# Reading a minibinder interface on a DUF3022 family protein

The surface this binder covers is mostly one long helical stretch of the target, a DUF3022 family protein from Burkholderiaceae. Alanines, a valine and a tyrosine lie among arginines and glutamates, and a nearby loop adds a phenylalanine and another arginine. The binder has 75 residues and meets this surface with two helices and the loop between them. Every structure and outcome here is computed, and none has been checked by experiment.

Target sequence: MARPPFLFNDPLREHLARVISDLLPETAHFTDTQTEGGHPALRIDWTVSPFSRRHSKVTLDVVFVDSSLARYAAAPLNERARAEAVLRAYVEAVIGSMEEQYALGKETEPVSEVELGREFA

Starting binder: SEEIKREIDELYAKRRELFAKAMEALKRAGGGNISEEILALIDEAREFVKWMRVRVAELMRLLDEAEREERRRRQ

This is the structural model for those sequences.
Amino acid sequence: MARPPFLFNDPLREHLARVISDLLPETAHFTDTQTEGGHPALRIDWTVSPFSRRHSKVTLDVVFVDSSLARYAAAPLNERARAEAVLRAYVEAVIGSMEEQYALGKETEPVSEVELGREFA
Amino acid sequence: SEEIKREIDELYAKRRELFAKAMEALKRAGGGNISEEILALIDEAREFVKWMRVRVAELMRLLDEAEREERRRRQ
């Protein structure tokens, strides 16, 4: 099944987006970004609409702090696989928090952020 | 209707607990290999999610019906 195009200049973040893309709806949109502090980030935009009740547009910024993305880039394949498993678990957790807010009739936060440092790489 | 909302809240609370346990174990492992114990924690969380999605969908349908019934009584 074709997915929306990824909008990346960084092949590393493009790869990480592919690692997590199956956790998100096919309409999810992935881009490179950078925080105010200069940390590289993977931005994910999608629509939360479980059970067809409401549509909320949400954004998750996965922020790579403490040079964690650079360490991932330098790591051997087995360490990269571990880092990718950490990323997936964190994204799964955040998606669940968004679904919970919608299911309970709460307003979803428009932008969420998760920081990945040494636990990632 | 209140009882339905409480059950949904409890299911999501358990989801949060299972993922928090898995993520804490990953943090303690640091950059080391992911043990079979950690994989089991992640699997437990994922299996609970599969089950709870079916249950929450049913509960959401029942909540919609209860809310529609309440509106009809107030007309």

Each mutant is compared with the parent sequence, meaning the best design up to that point. Changes always refer to the binder. Take care with R53, since each chain has its own.

## 1. K27Q

Problem: Determine whether K27Q is predicted to retain, exceed or fall short of the binding of the parent sequence.

Solution: It falls short in the prediction. K27, in the binder's first helix, rests against target E119, whereas the glutamine mutant cannot be placed reliably on the target. Losing a positive charge beside an acidic residue is a plausible cause. K27 stays.

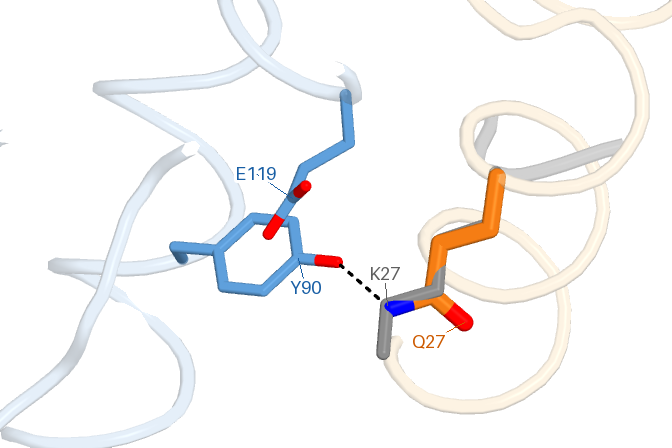
K27Q is shown near target Y90 and E119, with the old side chain in gray, the new one in orange and target residues in blue. Only one of the repeated predictions is pictured each time, with dashes for its possible hydrogen bonds; the description keeps to bonds found in a majority of the models.

## 2. Y12H/R16S/E67R

Problem: Is Y12H/R16S/E67R worth synthesizing if we want tighter binding?

Solution: No, it is predicted to bind worse. In the parent sequence, first-helix Y12 lies against target E100, R16 forms a salt bridge to that same glutamate, and second-helix E67 pairs with target R53. The mutant has no dependable bound arrangement. Serine removes a complementary charge and R67 could repel the target's arginine, but we cannot separate the three changes.

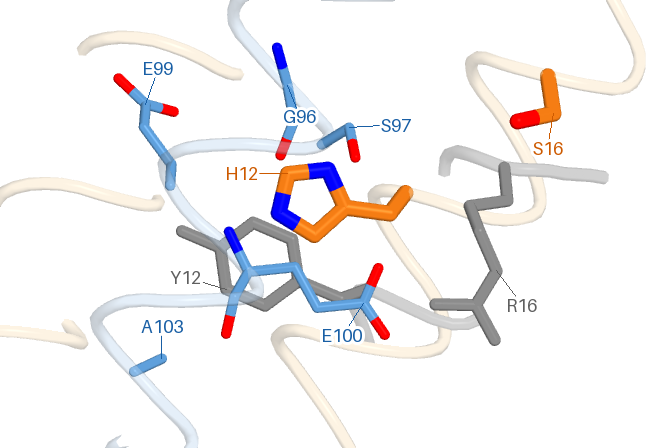
Y12H and R16S are shown with target G96, S97, E99, E100 and A103.

## 3. M60L

Problem: Does M60L weaken the predicted binding?

Solution: No, predicted binding is about unchanged. M60, in the second helix, touches F51 and R53 of the target loop. The shorter leucine reaches only F51, and binder E67 loses its salt bridge to target R53. Those lost contacts seem dispensable here, but with no gain, M60 stays.

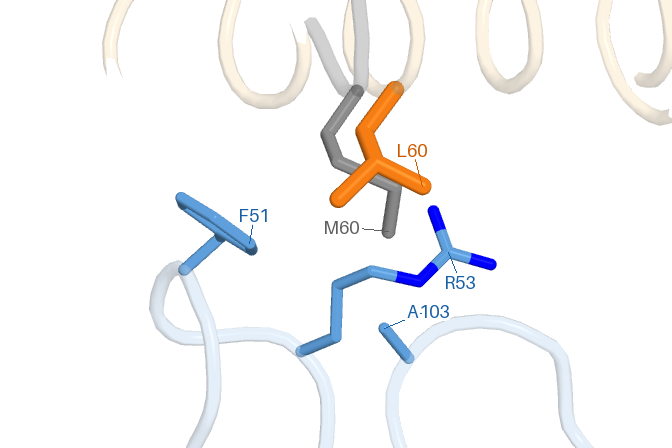
M60L is shown with target F51, R53 and A103.

## 4. R15H/G31D/I34E

Problem: Does R15H/G31D/I34E retain, exceed or fall short of the parent sequence's modelled binding?

Solution: Modelled binding falls short. First-helix R15 normally hydrogen-bonds to the backbone of target E92 and covers G96. In the binder's loop, I34 leans on target R82 and G31 grazes it. The mutant yields no trustworthy placement. Acids near an arginine look attractive, but perhaps they cannot repay the loss of R15's reach and I34's packing.

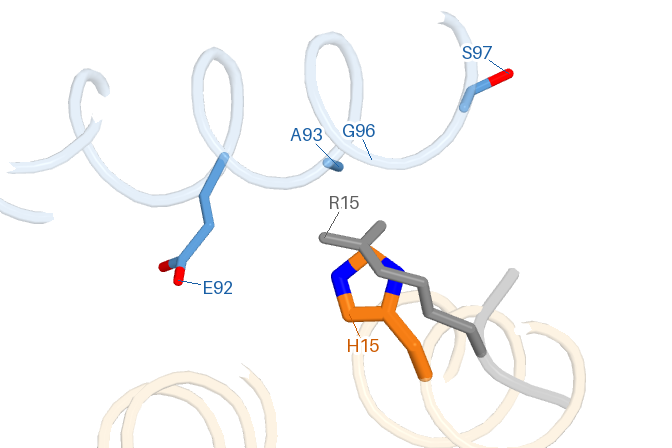
R15H is shown with target E92, A93, G96 and S97.

## 5. G31A

Problem: If tighter binding is the goal, should we make G31A?

Solution: Likely yes, since it is predicted to bind better. This loop position only brushes target R82 before and after, and binder M23 loses contact with target A93, so the contacts do not explain the gain. Alanine may steady the loop by allowing fewer backbone conformations than glycine. G31A joins the parent sequence.

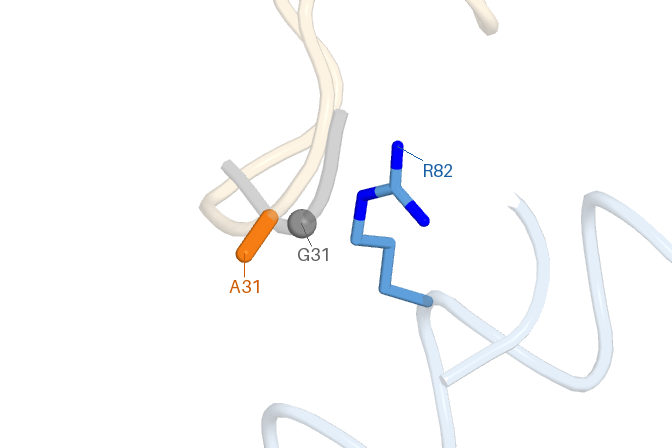
G31A is shown with target R82.

## 6. Y12F/L26I/R46H

Problem: Is Y12F/L26I/R46H expected to be a weaker binder?

Solution: No, it is predicted to be far stronger. In the first helix, Y12 meets target E100, while F12 also reaches F51, E99 and A103. Binder I26 keeps leucine's contact with target V86 and adds Y90. In the second helix, R46 pairs with target E92 but sits near the like charge of R88; H46 lies against both and hydrogen-bonds to E92.

Elsewhere, binder R15 trades a hydrogen bond to the backbone of target A93 for salt bridges to E92 and E99. Binder F19 gains target A89, while binder A57 and M60 leave target F51. Closer nonpolar packing and less repulsion probably help, although no single change can take the credit. All three are carried forward.

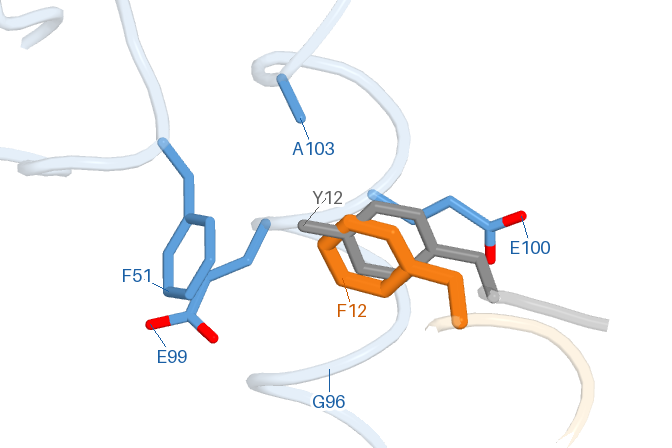
Y12F is shown with target F51, G96, E99, E100 and A103.

## 7. I42L

Problem: Determine whether I42L matches, beats or trails the parent sequence in computed binding.

Solution: Computed binding trails by a wide margin. Second-helix I42 sits over target A85 and A89, and leucine keeps only A89. Binder R15 also loses its hydrogen bond and salt bridge to target E92, and binder I8 leaves target L104. The two side chains are isomers, so the fit over these alanines seems to depend on where the chain branches. I42 stays.

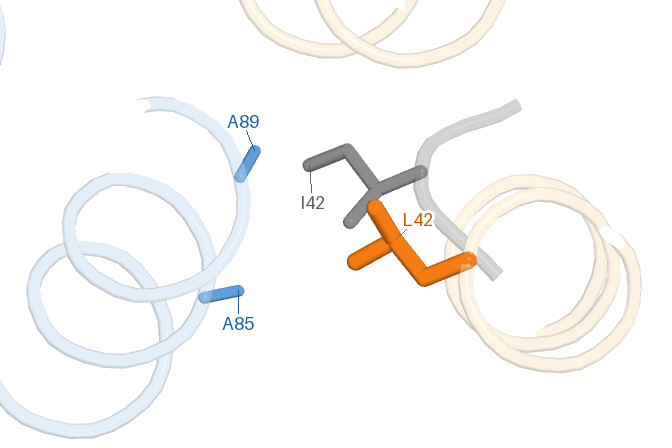
I42L is shown with target A85 and A89.

## 8. F12K/I34Q/R53E

Problem: Would F12K/I34Q/R53E be worth making for a tighter complex?

Solution: No, it is expected to bind far worse. Binder F12 ordinarily nestles among target F51, E99, E100 and A103, and binder I34 lies on target R82 and V86. The binder's own R53, in the second helix, touches target F51 and forms salt bridges with E92 and E99. The mutant's placement is too uncertain to read, but it makes two nonpolar positions polar and would set an acid against acids. Any of these could contribute.

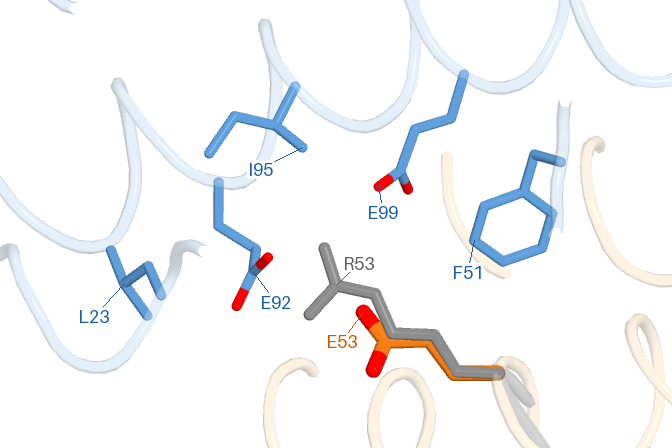
Binder R53E is shown with target L23, F51, E92, I95 and E99, with the mutant overlaid on the earlier design's pose.

## 9. A31G/D64E

Problem: Does A31G/D64E make this a weaker binder in the prediction?

Solution: Yes, predicted binding is weaker. In the current parent sequence, A31 touches target A121, whereas glycine only skims target R118. Second-helix D64 forms a salt bridge with target R53, but the longer glutamate finds no lasting partner despite its identical charge. Either loss could matter, and neither change is kept.

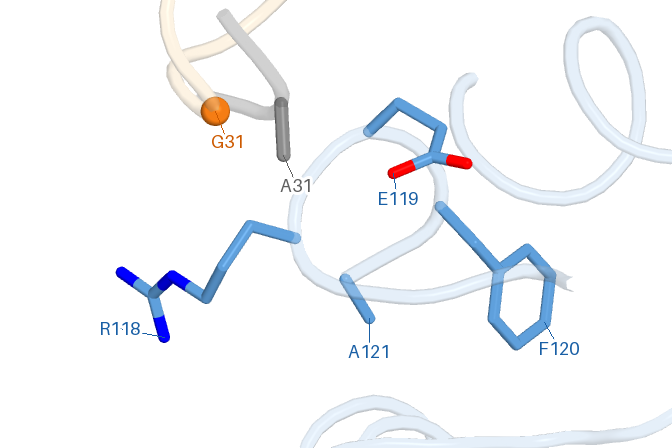
A31G is shown with target R118, E119, F120 and A121.

## 10. I8R/A31G

Problem: Does I8R/A31G retain, exceed or fall short of the predicted binding of the parent sequence?

Solution: Predicted binding is roughly retained. First-helix I8 rests on target L104, while arginine merely grazes A103 and L104. Glycine again gives up target A121. Binder R15 exchanges its bonds to target E92 for a salt bridge to E100, and binder F12 leaves target E99. I8R might offset a cost of glycine, or both changes might be nearly neutral here. The parent sequence stands.

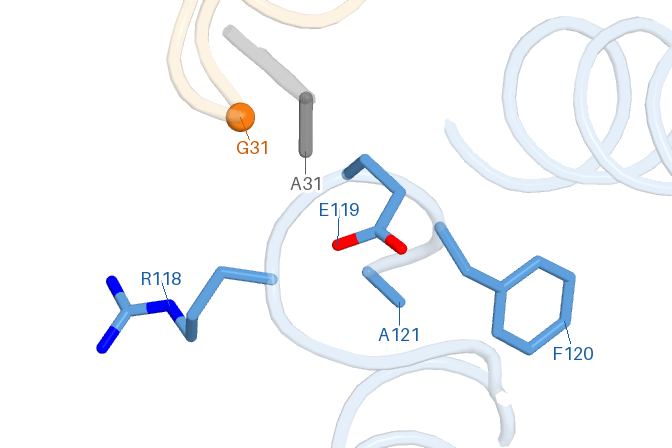
A31G appears beside the target stretch from R118 to A121.

## 11. I8R/M23I

Problem: Is I8R/M23I worth synthesizing in pursuit of tighter binding?

Solution: Yes, likely so, as its computed binding is better. R8 again makes only glancing contact with target A103 and L104, and first-helix I23 lies on target Y90 just as methionine does. Binder R15 again switches from target E92 to E100, and binder F12 loses target E99. This time binder I26 also gains target E119. The less flexible isoleucine may settle the packing around Y90, but neither change is tested alone. Both enter the parent sequence.

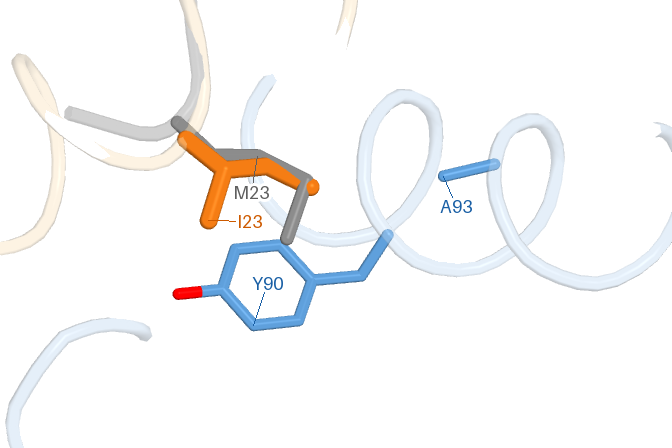
M23I is shown with target Y90 and A93.

## 12. L39A/I42L

Problem: Does L39A/I42L loosen the binder's modelled hold on the target?

Solution: Yes, modelled binding is much weaker. Second-helix L39 lightly touches target R82 and A85, and alanine keeps no consistent contact. Binder L42 loses target A85 and scarcely reaches A89. Binder R15 moves from target E100 to E99, while binder F19 and I26 lose target A89 and E119, respectively. Since I42L alone is very costly in an earlier parent sequence, it may account for much of this result.

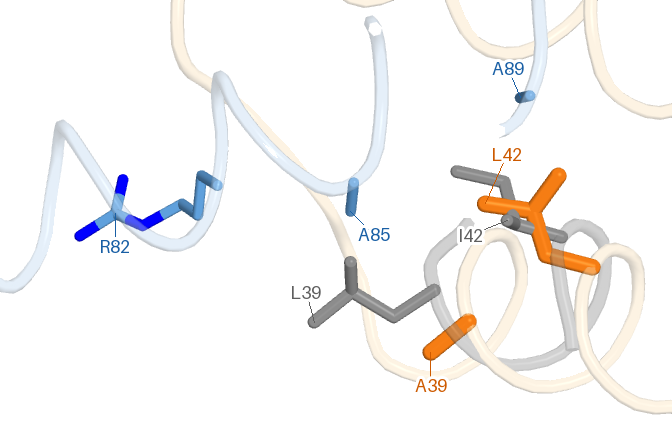
L39A and I42L are shown with target R82, A85 and A89.

## 13. R53H

Problem: Determine whether R53H is expected to bind as well as, better than or worse than the parent sequence.

Solution: It is expected to bind about as well. Histidine keeps the contact with target F51 and replaces arginine's salt bridges to target E92 and E99 with a hydrogen bond to E99. Binder D64 also loses its pairing with the target's R53. A hydrogen bond plus packing apparently suffices at this position. The parent sequence keeps arginine.

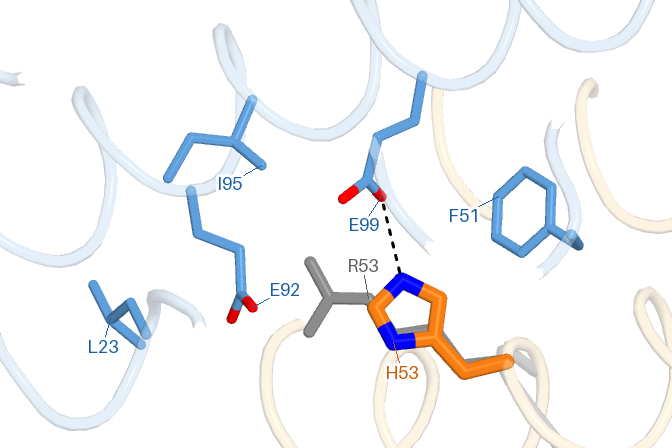
Binder R53H is shown with target L23, F51, E92, I95 and E99.

## 14. I42R/H46I/V56L

Problem: Should we synthesize I42R/H46I/V56L if we want higher affinity?

Solution: No, its predicted affinity is far lower. All three changes lie in the second helix. R42 abandons target A85 and A89 and presses against the like-charged R88. I46 cannot make histidine's hydrogen bond to target E92 and only brushes D22 and R88. L56 loses valine's contact with target F51. The whole binder shifts, rearranging the contacts of its F12, R15 and F19. Repulsion and poorer fit are both likely, in unknown proportions.

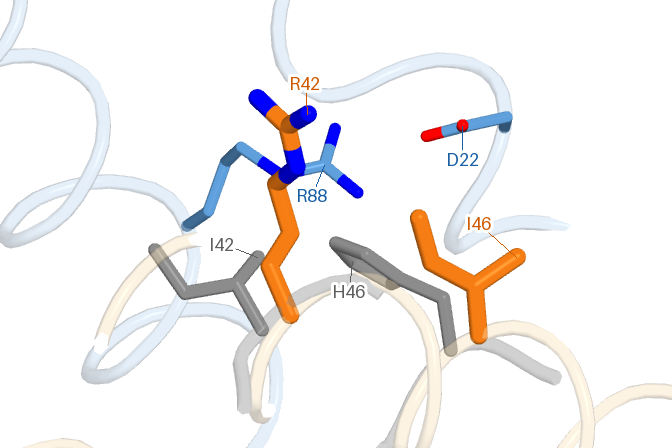
I42R and H46I are shown with target D22 and R88, with the old binder overlaid on the new pose.

## 15. H46K/R53W

Problem: Is H46K/R53W predicted to weaken binding?

Solution: Yes, the predicted loss is large. Binder H46 lies against target R88 and hydrogen-bonds to E92, whereas lysine hardly reaches E92. Binder W53 spreads over target F51, E99 and E100 but cannot make arginine's salt bridges. Binder F12 and V49 lose target F51 and E92, respectively, although binder R15 and K27 gain contacts. One reading is that the pair leaves target E92 poorly partnered, even with a positive lysine nearby. Neither change is kept.

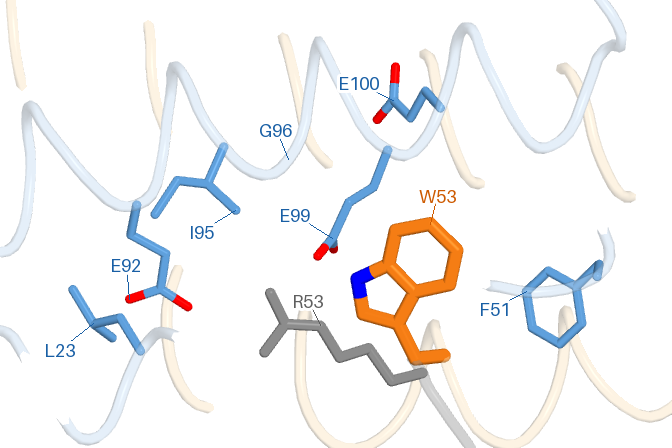
Binder R53W is shown with target residues including F51, E92, E99 and E100.

## 16. F19S/A31F/V56Y

Problem: Does F19S/A31F/V56Y retain, exceed or fall short of the parent sequence's computed binding?

Solution: Computed binding falls short. First-helix F19 spans target A89, E92 and A93, while serine reaches only A93. Binder Y56 gives up target F51 for a faint touch on A103. In the loop, F31 keeps target A121 and adds F120, and several contacts elsewhere rearrange. The added loop contact presumably fails to make up for the lost packing, though the changes are not isolated. The parent sequence stands.

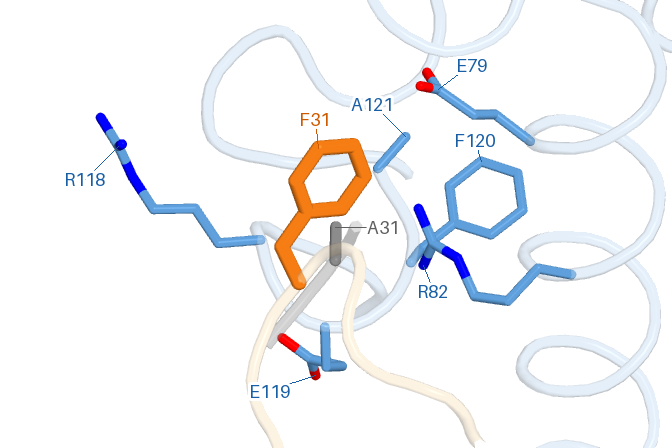
A31F is shown with target E79, R82 and R118 through A121.

## The best design

The best design is mutant 11, which carries I8R/Y12F/M23I/L26I/G31A/R46H. It is predicted to bind far better than the start, and its interface is modelled with confidence.

Final sequence: SEEIKRERDELFAKRRELFAKAIEAIKRAGAGNISEEILALIDEAHEFVKWMRVRVAELMRLLDEAEREERRRRQ

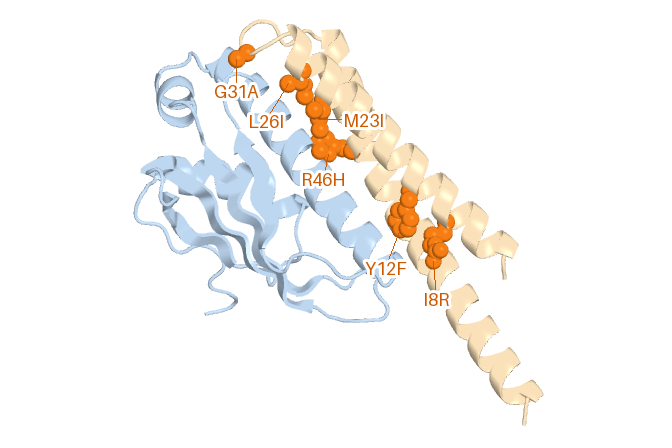
The final complex is shown with the target in pale blue, the binder in pale orange and side chains that differ from the start as orange spheres.

## What does this target want from a binder?

The predictions favor closely fitted nonpolar side chains along the target helix. The clearest case is binder I42 over target A85 and A89, where even leucine fares badly. Grouped changes also support aromatic rings at binder positions 12 and 19, isoleucines at 23, 26 and 34 along target Y90, V86 and R82, and a compact valine at 56 against target F51. In the binder's loop, alanine is preferred to glycine at 31.

Near the target's glutamates, the predictions favor positive charges or hydrogen-bonding groups: binder R15 and R16 at target E100, binder K27 near target E119, binder H46 at target E92, and arginine or histidine at binder position 53 facing target E99. They argue against combinations that set like charges beside target R88, E92 or E99, make the packing positions polar, or put bulkier side chains at binder positions 53 and 56.